# Fitting a helical minibinder to a phosphohydrolase surface

This site on the target, a phosphohydrolase, poses a mixed chemical problem. Its loops expose backbone and charged groups right beside aromatic and aliphatic side chains, so a binder has to cover greasy surface without stranding polar atoms away from water. Our binder is a pair of helices, 67 residues in all. The structures and outcomes below are computed predictions, and none has been checked at the bench.

Target: MSRKNAILTYTNTLFYPLDPRAEEIHIEDIAHALSQMCRANGHFKKFHSVAQHCINCTLEARARHLSERVQLACLLHDASEAYISDITRPVKCYLKEYCRIEHKLQQAIYAKFCLGDMNEAELKEVEAVDNALLYYEFERLHHQGIHKQPPRVFSSPDTSERNMTAVERQFLQLTEQLLEHIASKNR

Starting binder: SLRFTAEELYRVLDNMRQAHYNFAQMLRGMIARGEDEGEIEDLRPHLAYMEDGIALFEEHIKDYLAQ

Here is the predicted structure of the unmutated complex.
Amino acid sequence: MSRKNAILTYTNTLFYPLDPRAEEIHIEDIAHALSQMCRANGHFKKFHSVAQHCINCTLEARARHLSERVQLACLLHDASEAYISDITRPVKCYLKEYCRIEHKLQQAIYAKFCLGDMNEAELKEVEAVDNALLYYEFERLHHQGIHKQPPRVFSSPDTSERNMTAVERQFLQLTEQLLEHIASKNR
Amino acid sequence: SLRFTAEELYRVLDNMRQAHYNFAQMLRGMIARGEDEGEIEDLRPHLAYMEDGIALFEEHIKDYLAQ
């Protein structure tokens, strides 16, 4: 029985978005794709990648003294977008099948990277960090900002135009560091 | 320090154009299948949002490379 609807990834992996399998998910594919993906569909006045946003979220979680599990979850919270592209939240509510596919894929990614058992409190911490960085980044990168009272930010998020390869490397280094710390803590 | 190359920036633009094309084709399919007109009309602004973003990013590329 053959699988259908494959995409060919950066690592030359045949990945099937409707049937995600752990052995076909590679952090190298995620980091590479996300470092070239434009946030805000180009509406920011500079290039700001999905990977840079994820790094910013991870460093904010660290500044908030959140667990290394939550820091890694922040880094990977948009990782499904490496495979199925981002669609803004207001549009997603009309695309129930997309939301189901995205959720399944994100769960598979989290499971592969030791985050398959994230609880409600941890997921709310990720959401809070993500929302805070959304407001912070819009205020600095959009022509008009959002003009609302933004959530508090405890880090100094980078909104400069960083070299794409450097962002990709930092994403990979943070993933490796956090996985190693989580693994050593479990020994 | 290391600036974006023209190749890198146009690759990002090409990805944005592909995403727009895919969304437009999804919307055309919904229309052809006779899906709910209210849902279709709620999605049209996102197509325009993507078109505007592509135009803005094209201008950013031009300005960036002129420096």

Each mutation is made in the binder and judged against the running best, initially the starting design.

## Y49->D

If Y49->D is made, the binder is predicted to bind far worse. Y49, on helix 2, lies against target N41 and H43 and hydrogen-bonds to the backbone of target A40. Aspartate is much shorter and brings a charge where the ring sat, so it probably cannot fill that role. The mutant has no reliable bound position, and tyrosine stays.

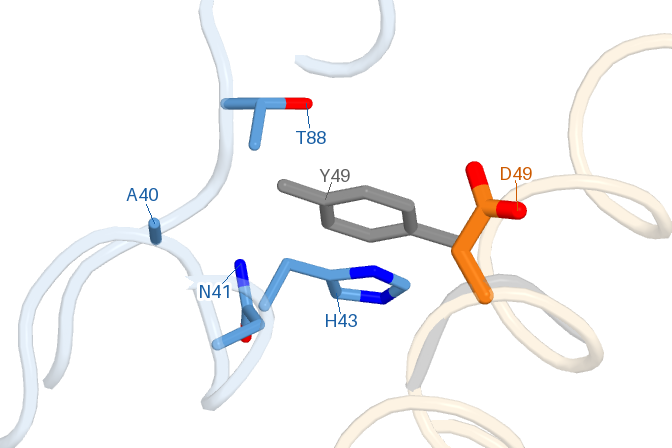
Y49->D laid onto the earlier design's pose, with the old side chain gray, the new one orange, and target A40, N41, H43 and T88 blue. Dashes in these pictures mark polar contacts in a single prediction; the text goes by what most predictions agree on, which may be fewer bonds.

## Y64->Q

The predicted outcome of Y64->Q is a large loss of binding. Y64, near the end of helix 2, rests against target E161, and with glutamine the complex can no longer be placed with confidence. The broad face of the ring may provide packing that a slender amide cannot, though that contact alone hardly explains so large a loss.

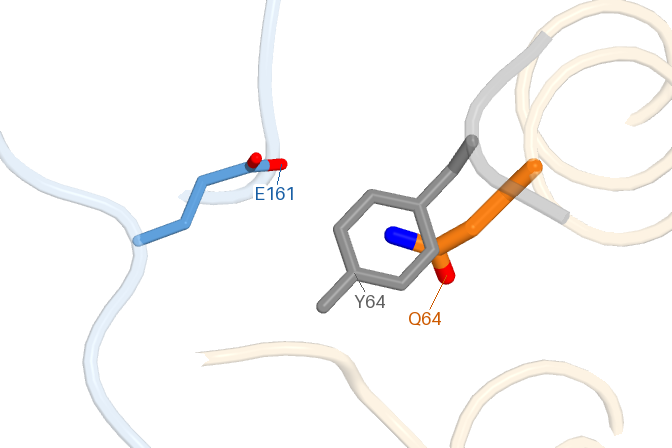
Y64->Q beside target E161.

## G53->Q

As a result of G53->Q, much of the predicted affinity is lost. At G53, the backbone of helix 2 comes close enough to hydrogen-bond to target H43. The mutant yields no dependable pose, but my inference is crowding: a glutamine side chain needs room that such a close approach may not leave.

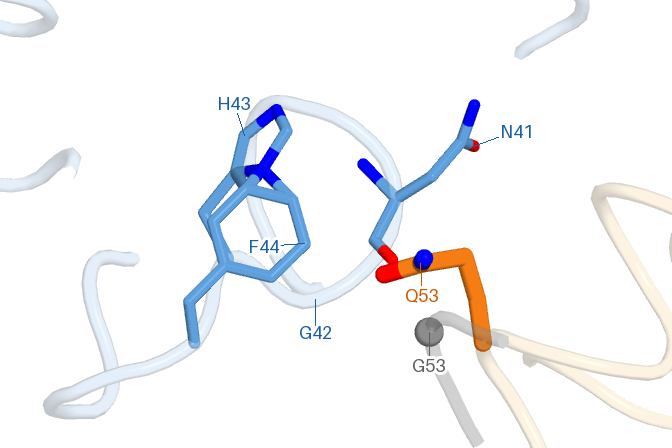
G53->Q with target N41, G42, H43 and F44.

## Y49->Q

The Y49->Q mutant is one to drop, as it is expected to bind far worse. Its placement is uncertain, so we cannot say what replaces the tyrosine's contacts with target A40, N41 and H43. Glutamine is neutral and longer than aspartate, which suggests that the trouble common to both is the missing phenol ring.

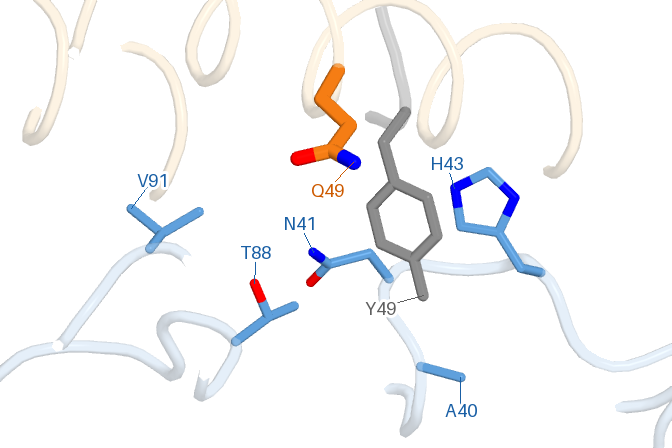
Y49->Q with target A40, N41, H43, T88 and V91.

## D42->A

Carrying D42->A, the binder improves in predicted binding and becomes the running best. D42, early in helix 2, both packs against and hydrogen-bonds to target Y94. Alanine keeps only the packing, while binder F23 gains contact with target I87, and binder L43 with target L95. In this largely hydrophobic patch, stripping water from a carboxylate may cost more than its hydrogen bond repays.

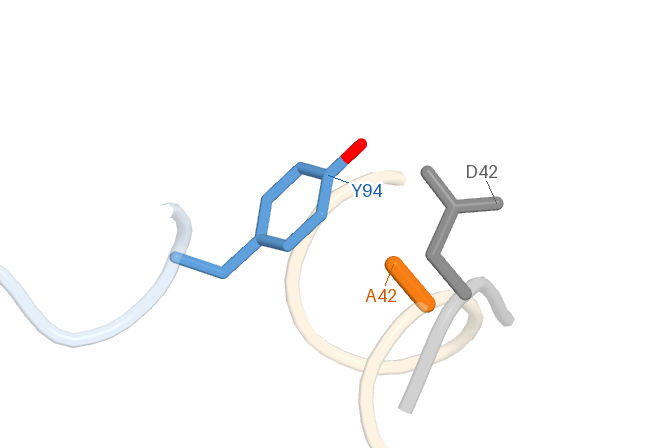
D42->A beside target Y94.

## G53->N

If G53->N is made in the new running best, predicted binding is far weaker. Where glycine allows a backbone hydrogen bond to target H43, asparagine leaves no trustworthy picture of the complex. It is shorter than glutamine yet is also poorly tolerated, consistent with very little space between helix 2 and the target loop. Glycine stays.

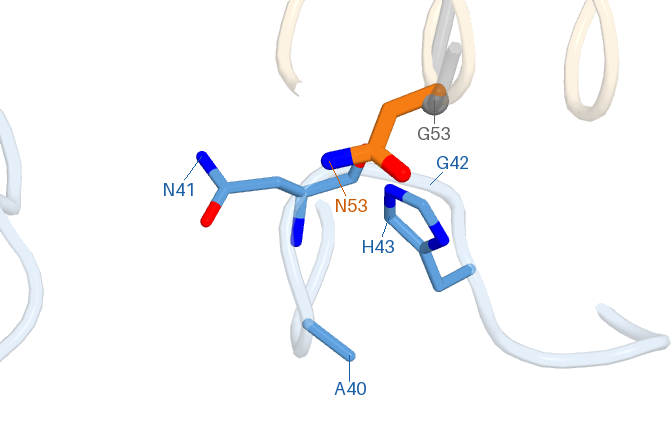
G53->N laid onto the earlier design's pose, with target A40, N41, G42 and H43.

## D36->E

The outcome of D36->E is no real change in computed binding. Position 36 sits in the loop between the binder's helices, where neither acid makes lasting contact with the target. Binder L43 loses its contact with target V91, at no evident cost. Lengthening a side chain away from the interface plausibly matters little, and D36 is retained.

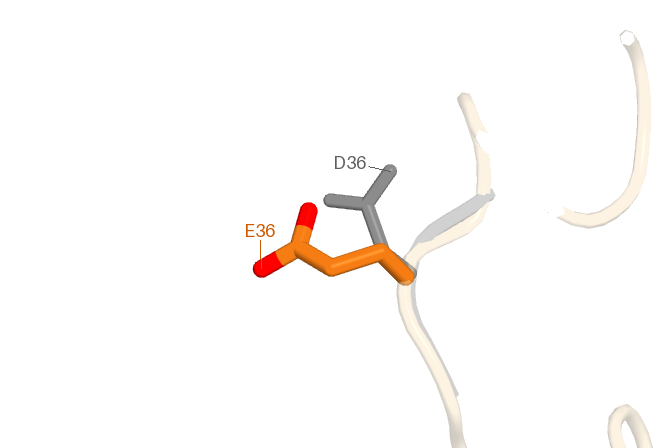
D36->E, with no target residue close enough to be drawn.

## Y49->Q alongside A42

As a result of Y49->Q, now in the design carrying A42, predicted affinity falls sharply. This time there is a pose to read. Glutamine keeps the backbone hydrogen bond to target H43, but loses the packing against target N41 and H43 and the bond to the backbone of target A40. Binder G53 also loses its bond to target H43, so the ring seems to help seat the next helical turn as well. Y49 stays.

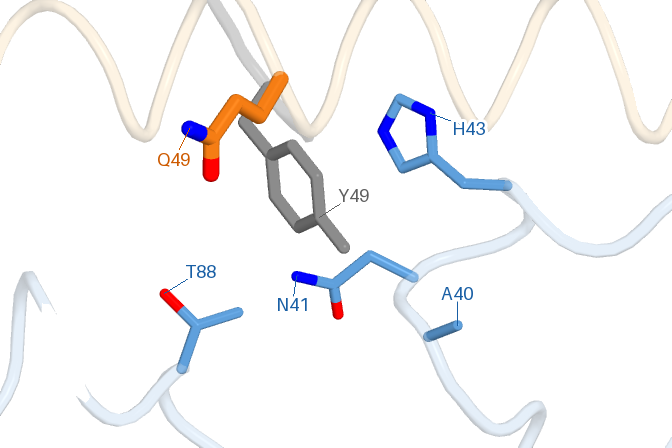
Y49->Q with target A40, N41, H43 and T88.

## L56->H

The L56->H mutant brings neither gain nor loss in modelled binding. On helix 2, leucine leans on target H43, whereas histidine hydrogen-bonds to target H143 and the backbone of target G42. Binder H60 also picks up contact with target K46. Polar bonds appear to replace nonpolar packing at about equal value, and the running best keeps leucine.

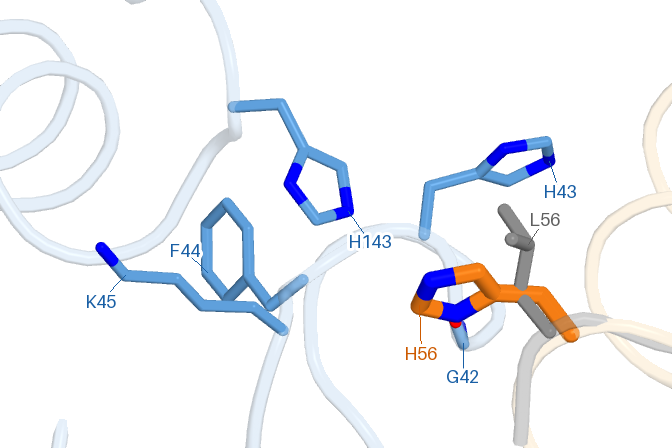
L56->H with target G42, H43, F44, K45 and H143.

## E8->L

Carrying E8->L, the binder is severely impaired in predicted binding relative to the running best. E8, on helix 1, lies against target M164. Leucine might seem a natural partner for methionine, yet the mutant cannot be positioned reliably. The contacts do not explain this result, and glutamate stays.

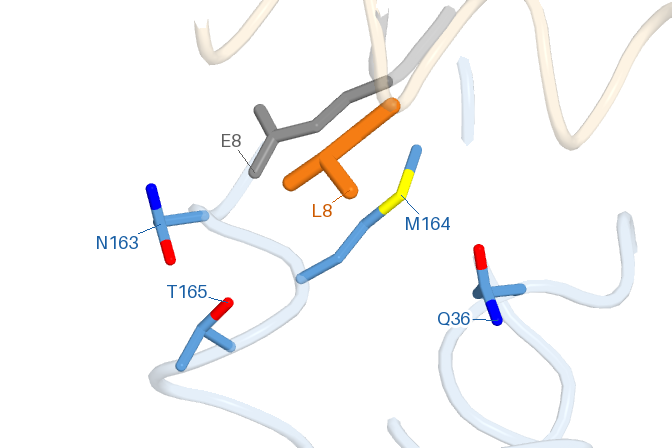
E8->L with target Q36, N163, M164 and T165.

## H60->Y

If H60->Y is made, the binder is expected to bind better, and this mutant becomes the running best. H60, on helix 2, hydrogen-bonds to target E161 and the backbone of target K45. Tyrosine keeps the E161 bond, moves the backbone bond to target F47, and packs against target K46, F47 and E161. The larger ring probably helps by covering more surface while still satisfying polar partners, even though binder F4 loses contact with target N163.

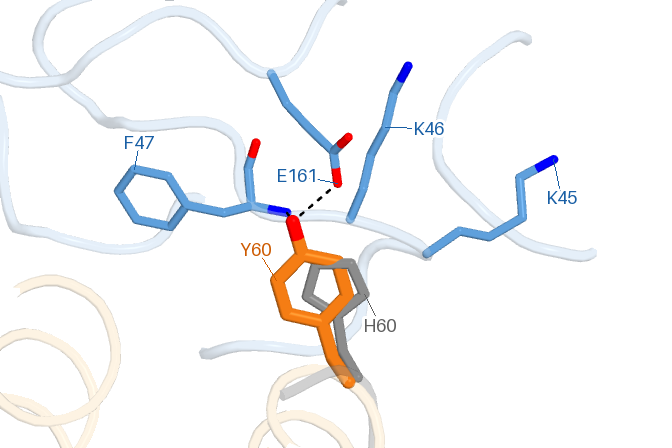
H60->Y with target K45, K46, F47 and E161.

## P45->A

The outcome of P45->A is a predicted gain in binding, and it joins A42 and Y60 in the running best. Proline makes no persistent target contact, and alanine only grazes target V91. The larger changes lie elsewhere: binder F23 trades target V91 for S85, D86 and Y98, binder M26 leaves target L95, and binder L43 leaves target V91. Proline lacks the amide hydrogen that a helix uses, so alanine may regularize helix 2 and let this end of the binder settle differently.

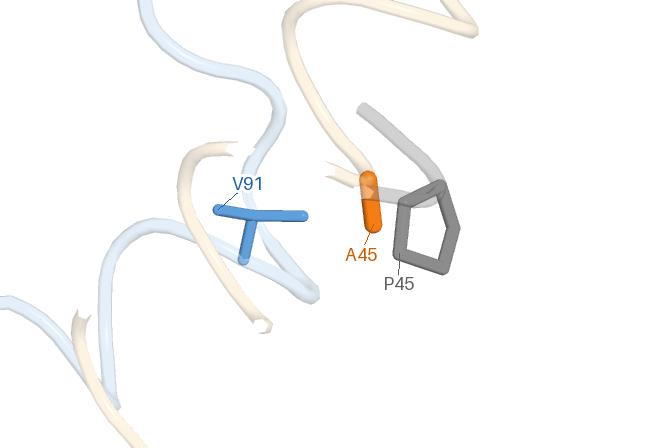
P45->A beside target V91.

## M16->E

As a result of M16->E, predicted affinity is neither gained nor lost. M16, on helix 1, touches target C38, while glutamate instead packs against and hydrogen-bonds to target N41. Binder R3 also gains contact with target E161 and a backbone hydrogen bond to target N163. These additions may just offset the lost nonpolar contact and the cost of desolvating a charge. Methionine is retained.

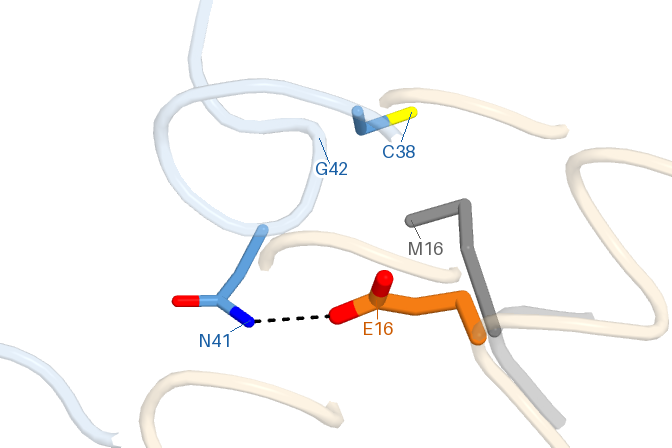
M16->E with target C38, N41 and G42.

## L2->Q

The L2->Q mutant shows no gain and no loss in computed binding. In the binder's N-terminal loop, leucine merely brushes target E161, and glutamine is just as lightly engaged with target N163. So marginal a position probably cares little about polarity, and the mutation is not carried forward.

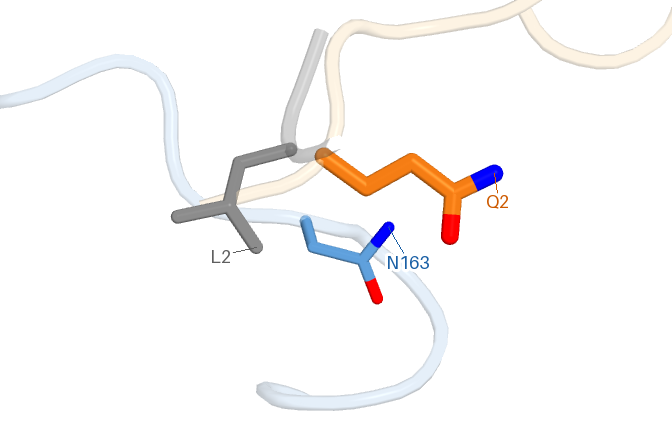
L2->Q beside target N163.

## A42->M

Carrying A42->M, the binder is level with the running best in predicted binding. Methionine keeps alanine's contact with target Y94 and also reaches target V91, but the extra packing may be offset by restraining a flexible chain. Together with the aspartate result, this suggests that nonpolar character matters more than size here. Alanine stays.

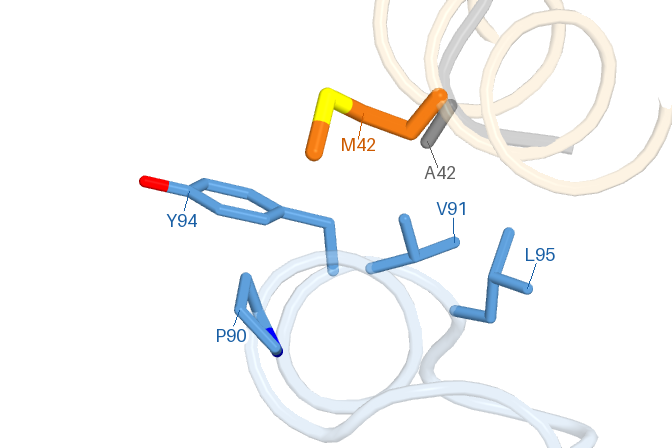
A42->M with target P90, V91, Y94 and L95.

## F4->Y

If F4->Y is made, the binder is predicted to bind about equally well. From the N-terminal loop, either ring nestles against target F47, E161, R162 and M164. Tyrosine adds a hydrogen bond to the backbone of target R162, and binder E39 gains contact with target Y94. However, binder Y60 loses its bond to the backbone of target F47 and its packing against target E161. The changes appear to cancel, and F4 is retained.

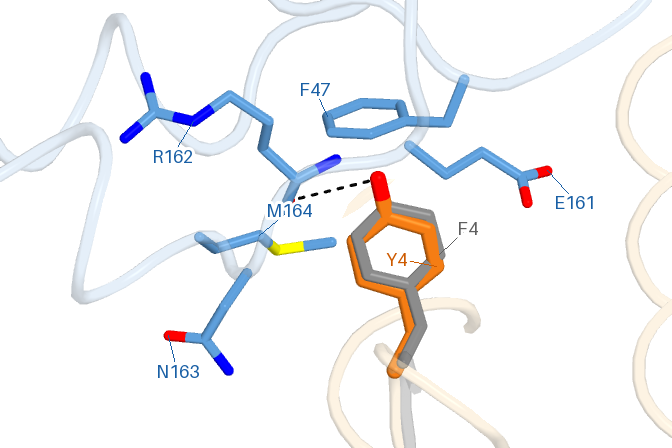
F4->Y with target F47, E161, R162, N163 and M164.

## D42->A, P45->A and H60->Y together

The best design of the series carries these three mutations, all on helix 2. It is predicted to bind far better than the start, with a confidently modelled interface.

Final binder: SLRFTAEELYRVLDNMRQAHYNFAQMLRGMIARGEDEGEIEALRAHLAYMEDGIALFEEYIKDYLAQ

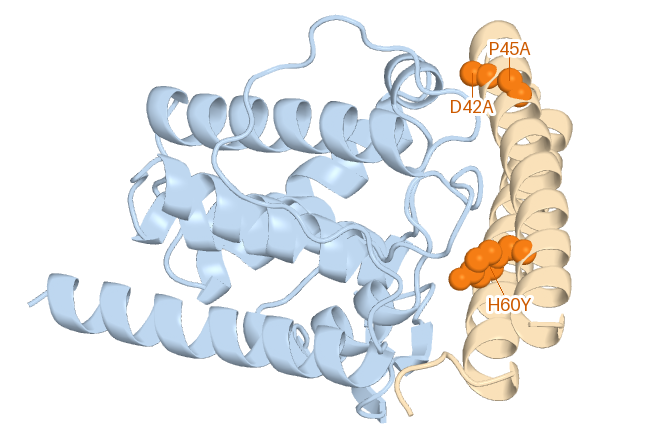
The whole final complex, with the target pale blue, the binder pale orange, and the changed side chains A42, A45 and Y60 as orange spheres.

## What this target wants from a binder

The predictions favor a helix lying close against the target loop from A40 to H43, with tyrosine at binder position 49 and glycine at 53. Further along, they favor aromatic rings: binder F4, F57 and Y60 gather around target F47, and binder Y64 rests on target E161. Tyrosine beats histidine at 60, while phenylalanine and tyrosine serve equally at 4.

Toward target Y94 and V91, the preference is for a nonpolar side chain at binder position 42, where alanine is enough, and for helix-friendly alanine at 45. Nearby, binder F23 packs against target S85 to I87, and binder H46 hydrogen-bonds to the backbone of target D86 and T88, though neither binder residue is varied here. Binder positions 2, 16, 36 and 56 tolerate the alternatives tried, and new hydrogen bonds alone do not ensure better predicted binding.

The predictions argue against aspartate at binder position 42 and proline at 45. They argue most strongly against trading Y49 or Y64 for a smaller polar side chain, putting leucine in place of E8, or adding bulk at G53.